# Shaping a nanobody against a haloarchaeal JAB domain protein

An arginine set in a β-strand, with a phenylalanine close by on either side in the sequence, is the most distinctive residue of the site considered here. The target is a JAB domain-containing protein from Halobacteriales, or possibly one domain of it, and the binder is a nanobody of 126 residues.

Target sequence: MRTLVVPERVRAALERHVADRHPEEAGGYLRCERRGDALVATEVVPVENDADDPERRFETTVDERAPGLPRVFYHSHTLPSAPASLTETDRKRIPEQYALVLFAPDGEVFTFRAFKRGLVRWHAIAVTDRSETNVETPIPHPRTDPH

Starting nanobody: DVQLVESGGGLVQAGGSLRLSCAASGFLPHILDEYWGRQAPGKGREWVSGIQVESGRTAYASSVKGRFTISRDNAKNTLYLQMNNLKPEDTALYYCVKGVQVVVDDDDDVVDVDYWGQGTQVTVSS

Modelled complex:
Amino acid sequence: MRTLVVPERVRAALERHVADRHPEEAGGYLRCERRGDALVATEVVPVENDADDPERRFETTVDERAPGLPRVFYHSHTLPSAPASLTETDRKRIPEQYALVLFAPDGEVFTFRAFKRGLVRWHAIAVTDRSETNVETPIPHPRTDPH
Amino acid sequence: DVQLVESGGGLVQAGGSLRLSCAASGFLPHILDEYWGRQAPGKGREWVSGIQVESGRTAYASSVKGRFTISRDNAKNTLYLQMNNLKPEDTALYYCVKGVQVVVDDDDDVVDVDYWGQGTQVTVSS
Repeated sequence: MRTLVVPERVRAALERHVADRHPEEAGGYLRCERRGDALVATEVVPVENDADDPERRFETTVDERAPGLPRVFYHSHTLPSAPASLTETDRKRIPEQYALVLFAPDGEVFTFRAFKRGLVRWHAIAVTDRSETNVETPIPHPRTDPH
Repeated sequence: DVQLVESGGGLVQAGGSLRLSCAASGFLPHILDEYWGRQAPGKGREWVSGIQVESGRTAYASSVKGRFTISRDNAKNTLYLQMNNLKPEDTALYYCVKGVQVVVDDDDDVVDVDYWGQGTQVTVSS
């Protein structure tokens, strides 16, 4: 999978959830359908933030309310100093194949960054609001700094 | 090795204006989003303003709304911050960040790479 499609209705639901929980980190799952080389998000399944410090962390335990595979685990980063990407803690602790970070330093989502777990590291995947008709994916380029 | 270079900082009196620029020292593929942050002496980093490259959507920290304007030159991939009505509390090292997607190996696998500038000092005197 190289693309996560987030239709407008799903984006709006994500933005609402993030705004409702701010300044606490919001999180949950996207129910997805595989369409070619894309995951298409169809539904937001919010979950409670179980962290002792919910303004700095999102924690949850996978339970029977999580949607089936394929799914995307999402959570927000709410501090102005937080990264727009996965933290080192996220990279180590997220048990999912796919992740989405919603960077929202003032309660309004500024960026959506999606990731796929690889054998060695998490890889970025494109985020789009267009189903299967997207004109461009990230252009192949000689390797620069893969970390 | 690509690095981001900020310029346009300096000493200015309160009420004044400065325009910061941020350019890459070489080619950056697929820039997704860009932002300015700042760090005042003895404080943590603070997010100031961001822009999404494809949509042109901008966002601002509440402390700078109405005074600062983020923009970019799409042809040069240069990021700007126009700072008006500067206040002493705007004194900080201002740095840019560019979020870039790069292809790793010969696969279509992509990684998210953030490039960080070293910063340019802005000092606002009263």

All structures and outcomes are computed, not measured, and each change in binding expresses how a structure prediction model judges that mutant's interface. Every mutant is made from, and compared with, the parent sequence, meaning the best design up to that point. Residues are numbered sequentially along each chain, not by an antibody scheme.

## 1. P29F

The starting nanobody has no reliable placement on the target, so P29 in its CDR1 has no assignable partner. With phenylalanine in its place, predicted binding is essentially unchanged. The larger aromatic side chain leaves the docking uncertain, and the parent sequence is kept.

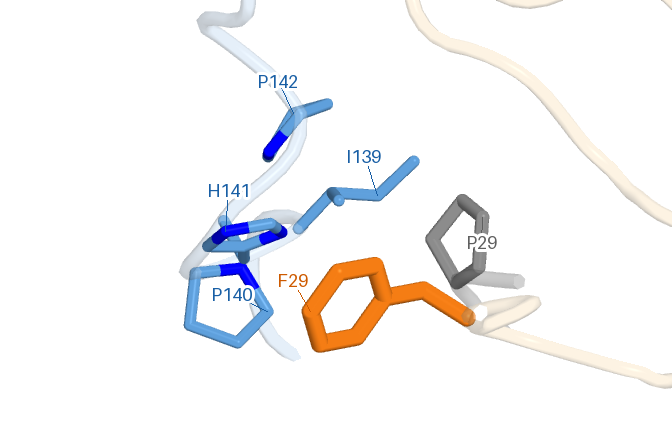
Binder replacement P29F, with the old side chain in gray, the new one in orange, and target I139, P140, H141 and P142 in blue. Here and below, any dashes link polar atoms that lie close in one sampled model; a bond that most other predictions lack is treated as absent in the text.

## 2. D107R

This replacement reverses the charge of binder D107, a CDR3 residue whose contacts are likewise undefined. Predicted affinity stays about level. No dependable binding mode emerges, and the aspartate remains.

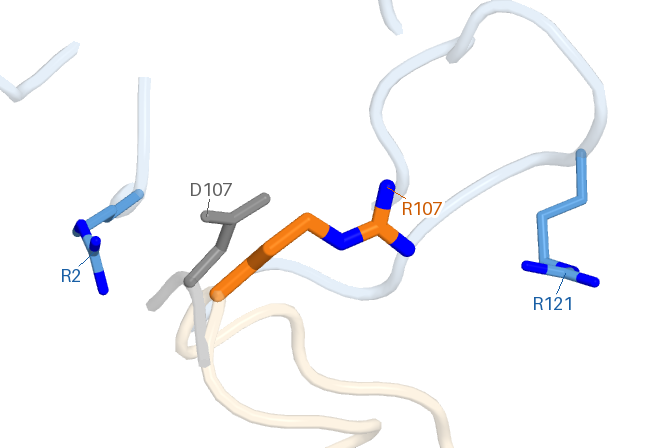
Binder D107R beside target R2 and R121.

## 3. F27N

In CDR1, binder F27, also without a known partner, gives way to the smaller, polar asparagine. There is no appreciable predicted gain or loss. The complex is still too uncertain to interpret, and the mutant is set aside.

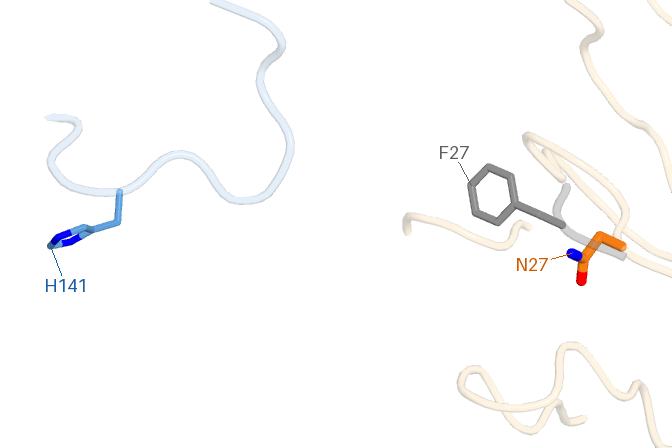
Binder F27N with target H141.

## 4. R57V, Q101D and V104L

Three binder residues with undefined contacts change together: R57V in CDR2, and Q101D and V104L in CDR3. Predicted binding is weaker. The mutant is more negatively charged, but without a trustworthy structure neither charge nor any single replacement can be blamed. None is kept.

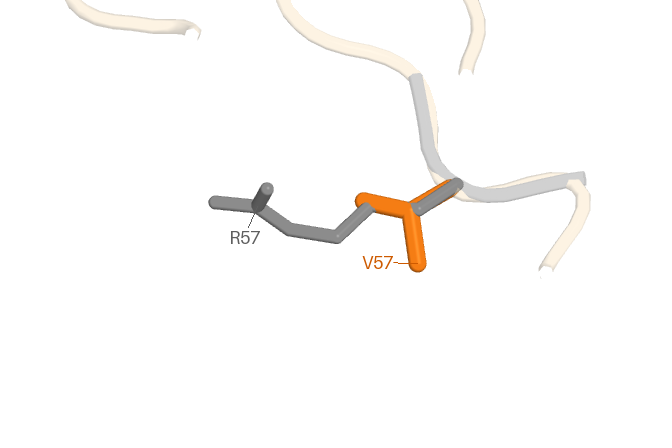
Binder R57V, with the old binder laid onto the new pose and no target residue near enough to draw.

## 5. D108F

Binder D108, in the acidic run of CDR3 and with no established contact, becomes phenylalanine. Predicted affinity decreases. The docking remains unresolved and offers no explanation, so the starting design continues as the parent sequence.

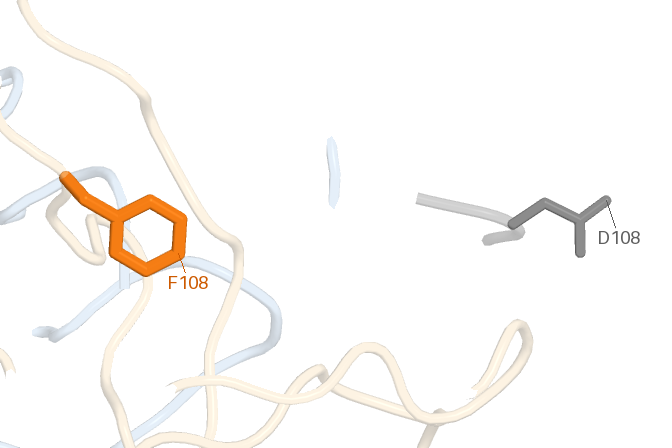
Binder D108F, with the old binder superposed on the new pose and no target residue within drawing range.

## 6. Q101R

Arginine replaces binder Q101, a neutral residue early in CDR3 that has no defined partner. The modelled interface improves, and Q101R is carried forward.

The nanobody now takes up an interpretable position, with its R101 lying against target I139. Arginine has a long aliphatic stem and a flat head, both able to rest on a hydrophobic side chain. Its reach may therefore matter as much as its charge, since it forms no salt bridge to the target here.

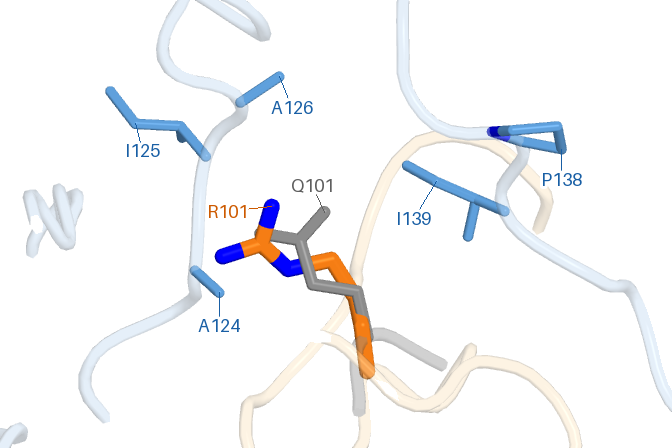
Binder Q101R among target A124, I125, A126, P138 and I139.

## 7. D112Q

Binder D112 in CDR3 lightly brushes target R113, F115 and A124. When it becomes glutamine, predicted binding is reduced.

The mutant no longer docks reliably. Glutamine is longer and uncharged, so a plausible cause is the loss of attraction between the carboxylate and target R113, which can act even without close contact. The aspartate stays.

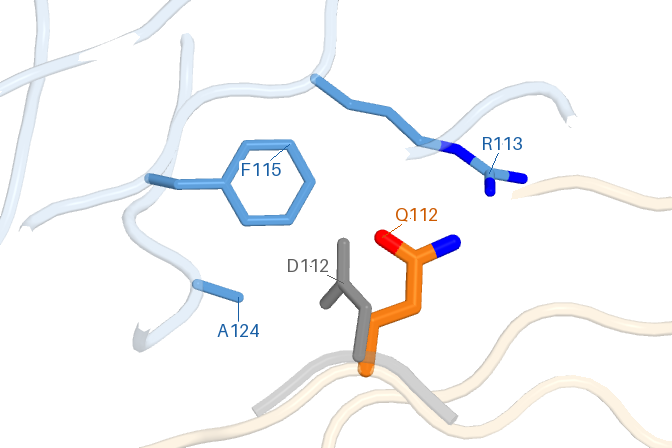
Binder D112Q with target R113, F115 and A124.

## 8. G50K

Binder G50, at the start of CDR2, makes only glancing contact with target F110. Replacing it with lysine brings a large predicted loss.

The binding mode again becomes uncertain, and the mutant is discarded. Glycine takes up almost no room, and a long, charged side chain here may crowd the target's aromatic ring or disturb the nanobody's own packing.

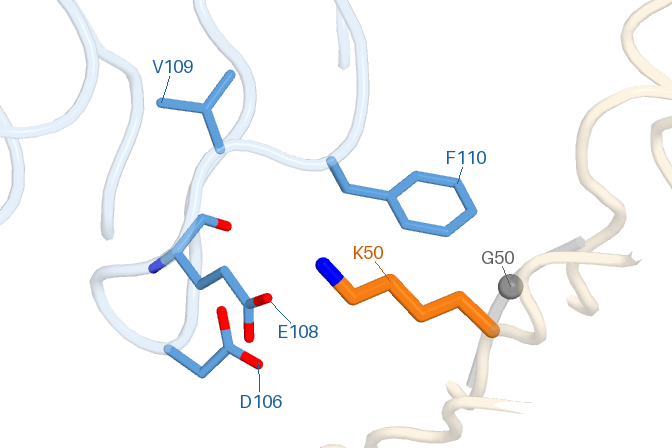
Binder G50K near target D106, E108, V109 and F110.

## 9. V111D

Binder V111 in CDR3 grazes target R121, W122 and A124. Aspartate, similar in size but charged, takes its place. Predicted affinity increases greatly, and this mutant becomes the parent sequence.

Binder D111 forms a salt bridge with R91 on a target helix. Elsewhere, binder D105 gains a hydrogen bond to target H123, and the backbone of binder D112 gains one to target S85. Framework residue W47 of the binder picks up packing against target D106 and loses it against F103. The likely explanation is that a loosely engaged hydrophobic group has become a charged anchor, which helps its neighbours in the loop settle.

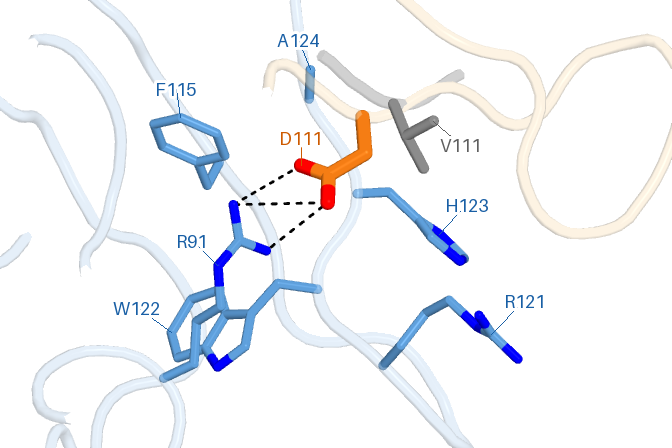
Binder V111D surrounded by target R91, F115, R121, W122, H123 and A124.

## 10. D33N, G99D and D108E

Binder D33 in CDR1 rests against target T111 and forms a salt bridge with target R113. In CDR3, binder G99 just reaches that arginine, while D108 has no consistent partner. They become asparagine, aspartate and glutamate, respectively. The modelled interface deteriorates sharply, and all three replacements are dropped.

Binder N33 only skims target F110, T111 and R113, as binder E108 does target R2. Target R113 now pairs with binder D99 and D112, but also lies close to the like charge of binder R101. Binder D105 loses its hydrogen bond to target H123, binder D112 its packing against target A124, and binder D114 its bond to the backbone of target A84. The new salt bridges apparently fail to repay these disruptions, although the individual replacements cannot be judged separately.

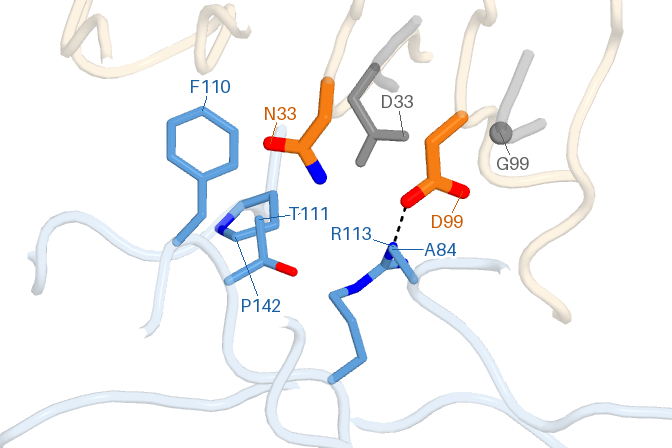
Binder D33N and G99D with target A84, F110, T111, R113 and P142.

## 11. L32Q, Y35L and V102I

In CDR1, binder L32 leans on target R113, while binder Y35 hydrogen-bonds to the backbone of target P80 and lies against target F103. Binder V102 in CDR3 has no lasting target contact. With glutamine, leucine and isoleucine at these respective positions, predicted binding is stronger, and all three enter the parent sequence.

Binder Q32 keeps only a faint contact with target R113, and binder I102 still has no regular partner. Binder L35 gives up the hydrogen bond but stays against target F103, where binder W47 rejoins it. The smaller leucine may allow a better hydrophobic fit around that ring, but the gain belongs to the three replacements together.

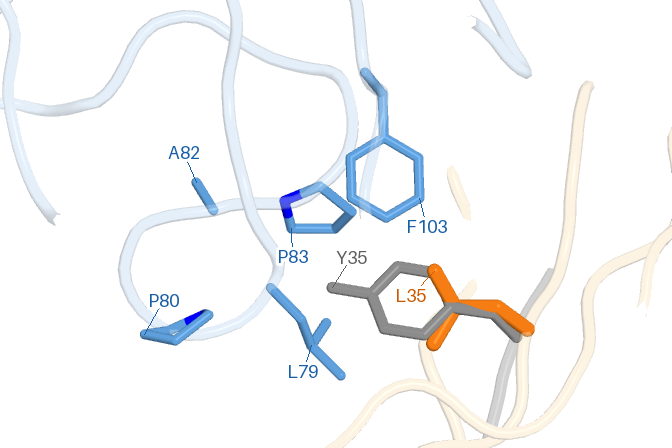
Binder Y35L beside target L79, P80, A82, P83 and F103.

## 12. R101Q

Binder R101 now makes only marginal contacts, with target A124, I125, P146 and H147. This mutant restores the original glutamine. Predicted affinity decreases steeply, so the arginine is retained.

The nanobody loses its well-defined placement despite the other replacements it has acquired. Such light contacts do not explain so large an effect. Arginine may instead support the conformation or charge balance of the very acidic CDR3.

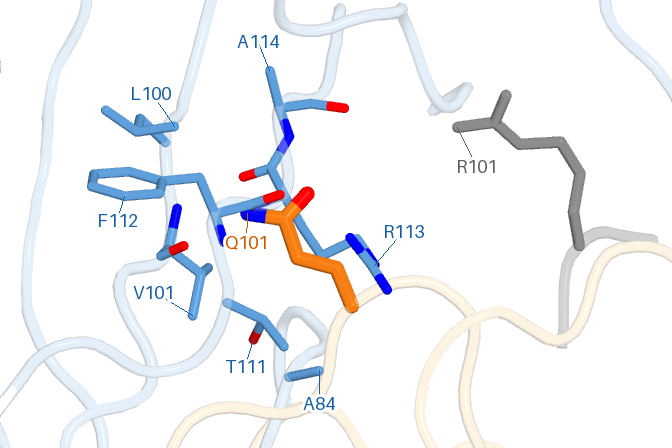
Binder R101Q, with the mutant laid onto the earlier design's pose near target A84, L100, V101 and T111 through A114.

## 13. D111E

Binder D111 holds a salt bridge with target R91, and glutamate offers the same charge on a side chain one methylene longer. Predicted binding is much weaker.

The salt bridge survives, but the nanobody shifts and its D114 loses hydrogen bonds to the backbone of target A84 and S85. Accommodating the longer side chain probably pushes the loop out of register. Length seems to matter here as well as charge, and aspartate is kept.

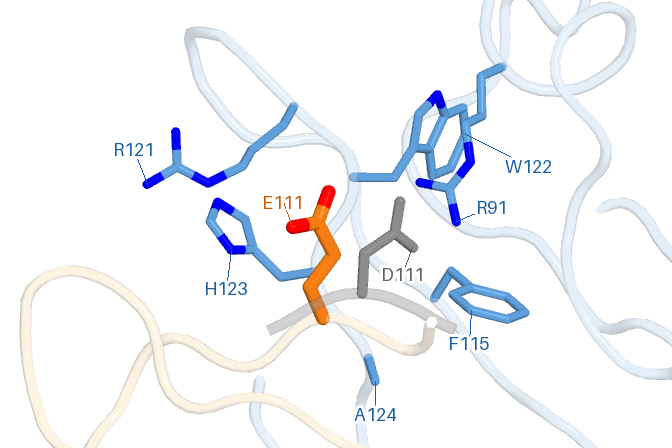
Binder D111E with target R91, F115 and R121 through A124.

## 14. D105R, D112E and V113L

Binder D105 forms a salt bridge with target R121. Binder D112 forms another with target R113, nestles against target R113, F115 and A124, and hydrogen-bonds through its backbone to target S85 and R91. Binder V113 lightly touches those last two residues. Changing the three CDR3 positions to arginine, glutamate and leucine, respectively, gives a large predicted loss.

Binder R105 finds no stable partner. Binder E112 keeps most of the aspartate's contacts but not the bond to target R91, which binder L113 merely brushes. Binder W47 also loses its packing against target F110. Reversing a charge opposite target R121 is a reasonable suspect, though its effect is not isolated. The parent sequence stands.

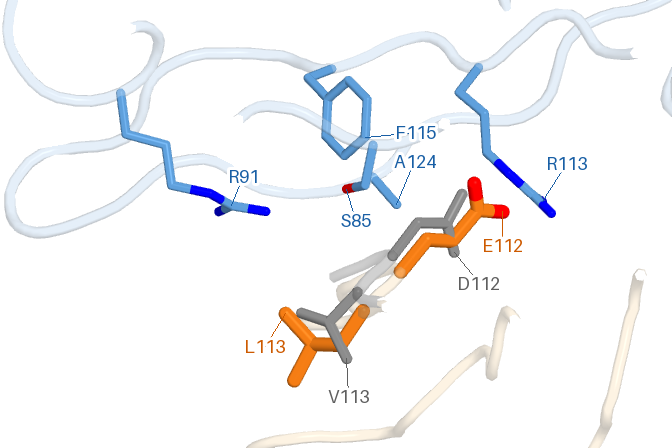
Binder D112E and V113L among target S85, R91, R113, F115 and A124.

## 15. D105F, D108R and D111E

Each of these CDR3 aspartates meets a target arginine: D105 pairs with R121, D111 pairs with R91, and the backbone of D108 hydrogen-bonds to R2. The replacements are D105F, D108R and D111E. Predicted binding is greatly reduced, and the mutant is rejected.

Binder F105 hardly reaches target R121, which now pairs with binder E111 in place of target R91. Binder R108 keeps the backbone bond but brings a positive charge close to target R2. The nanobody moves, and its D112 loses the bond to target S85 and the packing against target A124. Since D111E alone causes a large predicted loss, it may account for much of this one, leaving the cost of the other two uncertain.

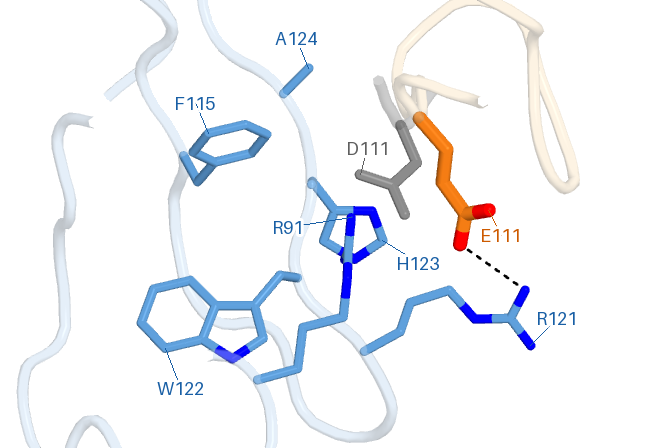
Binder D111E in the triple mutant, with target R91, F115, R121, W122, H123 and A124.

## 16. I51T

Binder I51 in CDR2, at the fringe of target F110, is replaced by the smaller, more polar threonine. The modelled interface deteriorates, and isoleucine is kept.

Binder T51 touches target F110 just as lightly, but the docking shifts and binder R45 comes to rest against target S81. The local contacts do not account for the result. Isoleucine at this position commonly packs into the nanobody itself, so weaker support for CDR2 is one possibility.

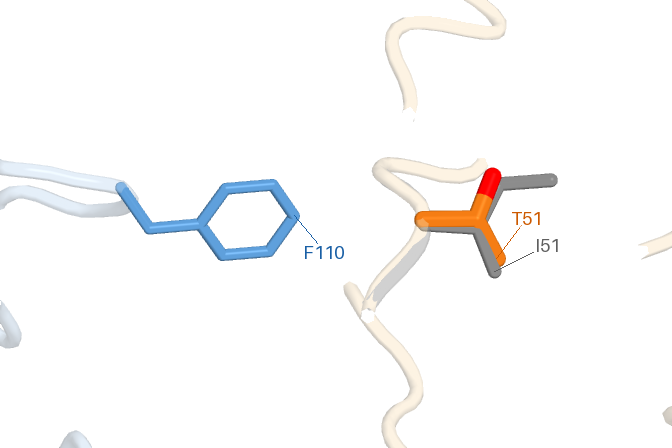
Binder I51T with target F110.

## The resulting design

The best design overall is mutant 11, which carries L32Q, Y35L, Q101R, V102I and V111D. Its predicted binding is far stronger than that of the starting nanobody, although the interface is modelled with only moderate confidence.

Final nanobody: DVQLVESGGGLVQAGGSLRLSCAASGFLPHIQDELWGRQAPGKGREWVSGIQVESGRTAYASSVKGRFTISRDNAKNTLYLQMNNLKPEDTALYYCVKGVRIVVDDDDDVDDVDYWGQGTQVTVSS

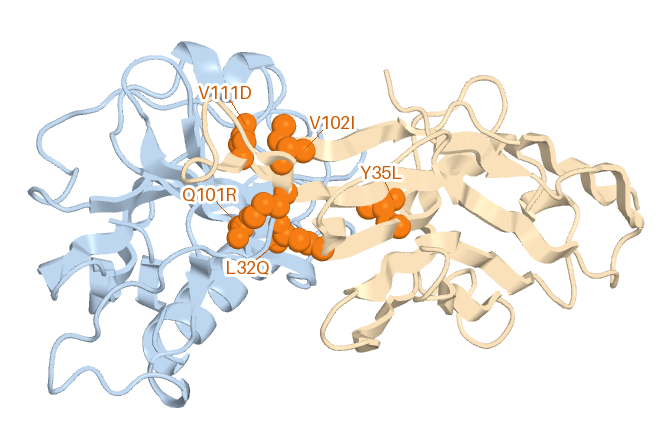
The whole final complex, with the target in pale blue, the binder in pale orange, and side chains that differ from the start as orange spheres.

## What this target asks of a binder

The predictions favor short acidic side chains facing the target's arginines. Binder D111 pairs with target R91, binder D33 and D112 with target R113, and binder D105 with target R121. The evidence is clearest at position 111, where aspartate far outperforms both valine and glutamate. Hydrogen bonds to the target backbone appear to set the register of CDR3, linking binder V110 to target A124 and binder D114 to target A84 and S85.

Alongside this charged network, the models favor hydrophobic cover for the target's phenylalanines and prolines. Binder L35 and W47 meet target F103, binder W47, Q52, R57 and A59 gather around target F110, and binder W116 lies against target P83. Arginine at binder position 101, glycine at 50 and isoleucine at 51 are each preferred to the alternatives tried, despite their slight contacts.

The predictions argue against lengthening the acid at binder position 111, exchanging the one at 112 for glutamine, or putting a long, charged side chain at 50. More tentatively, because the evidence comes from combined replacements, they also discourage removing the acids at 33 and 105 or bringing positive charge close to the target's arginines.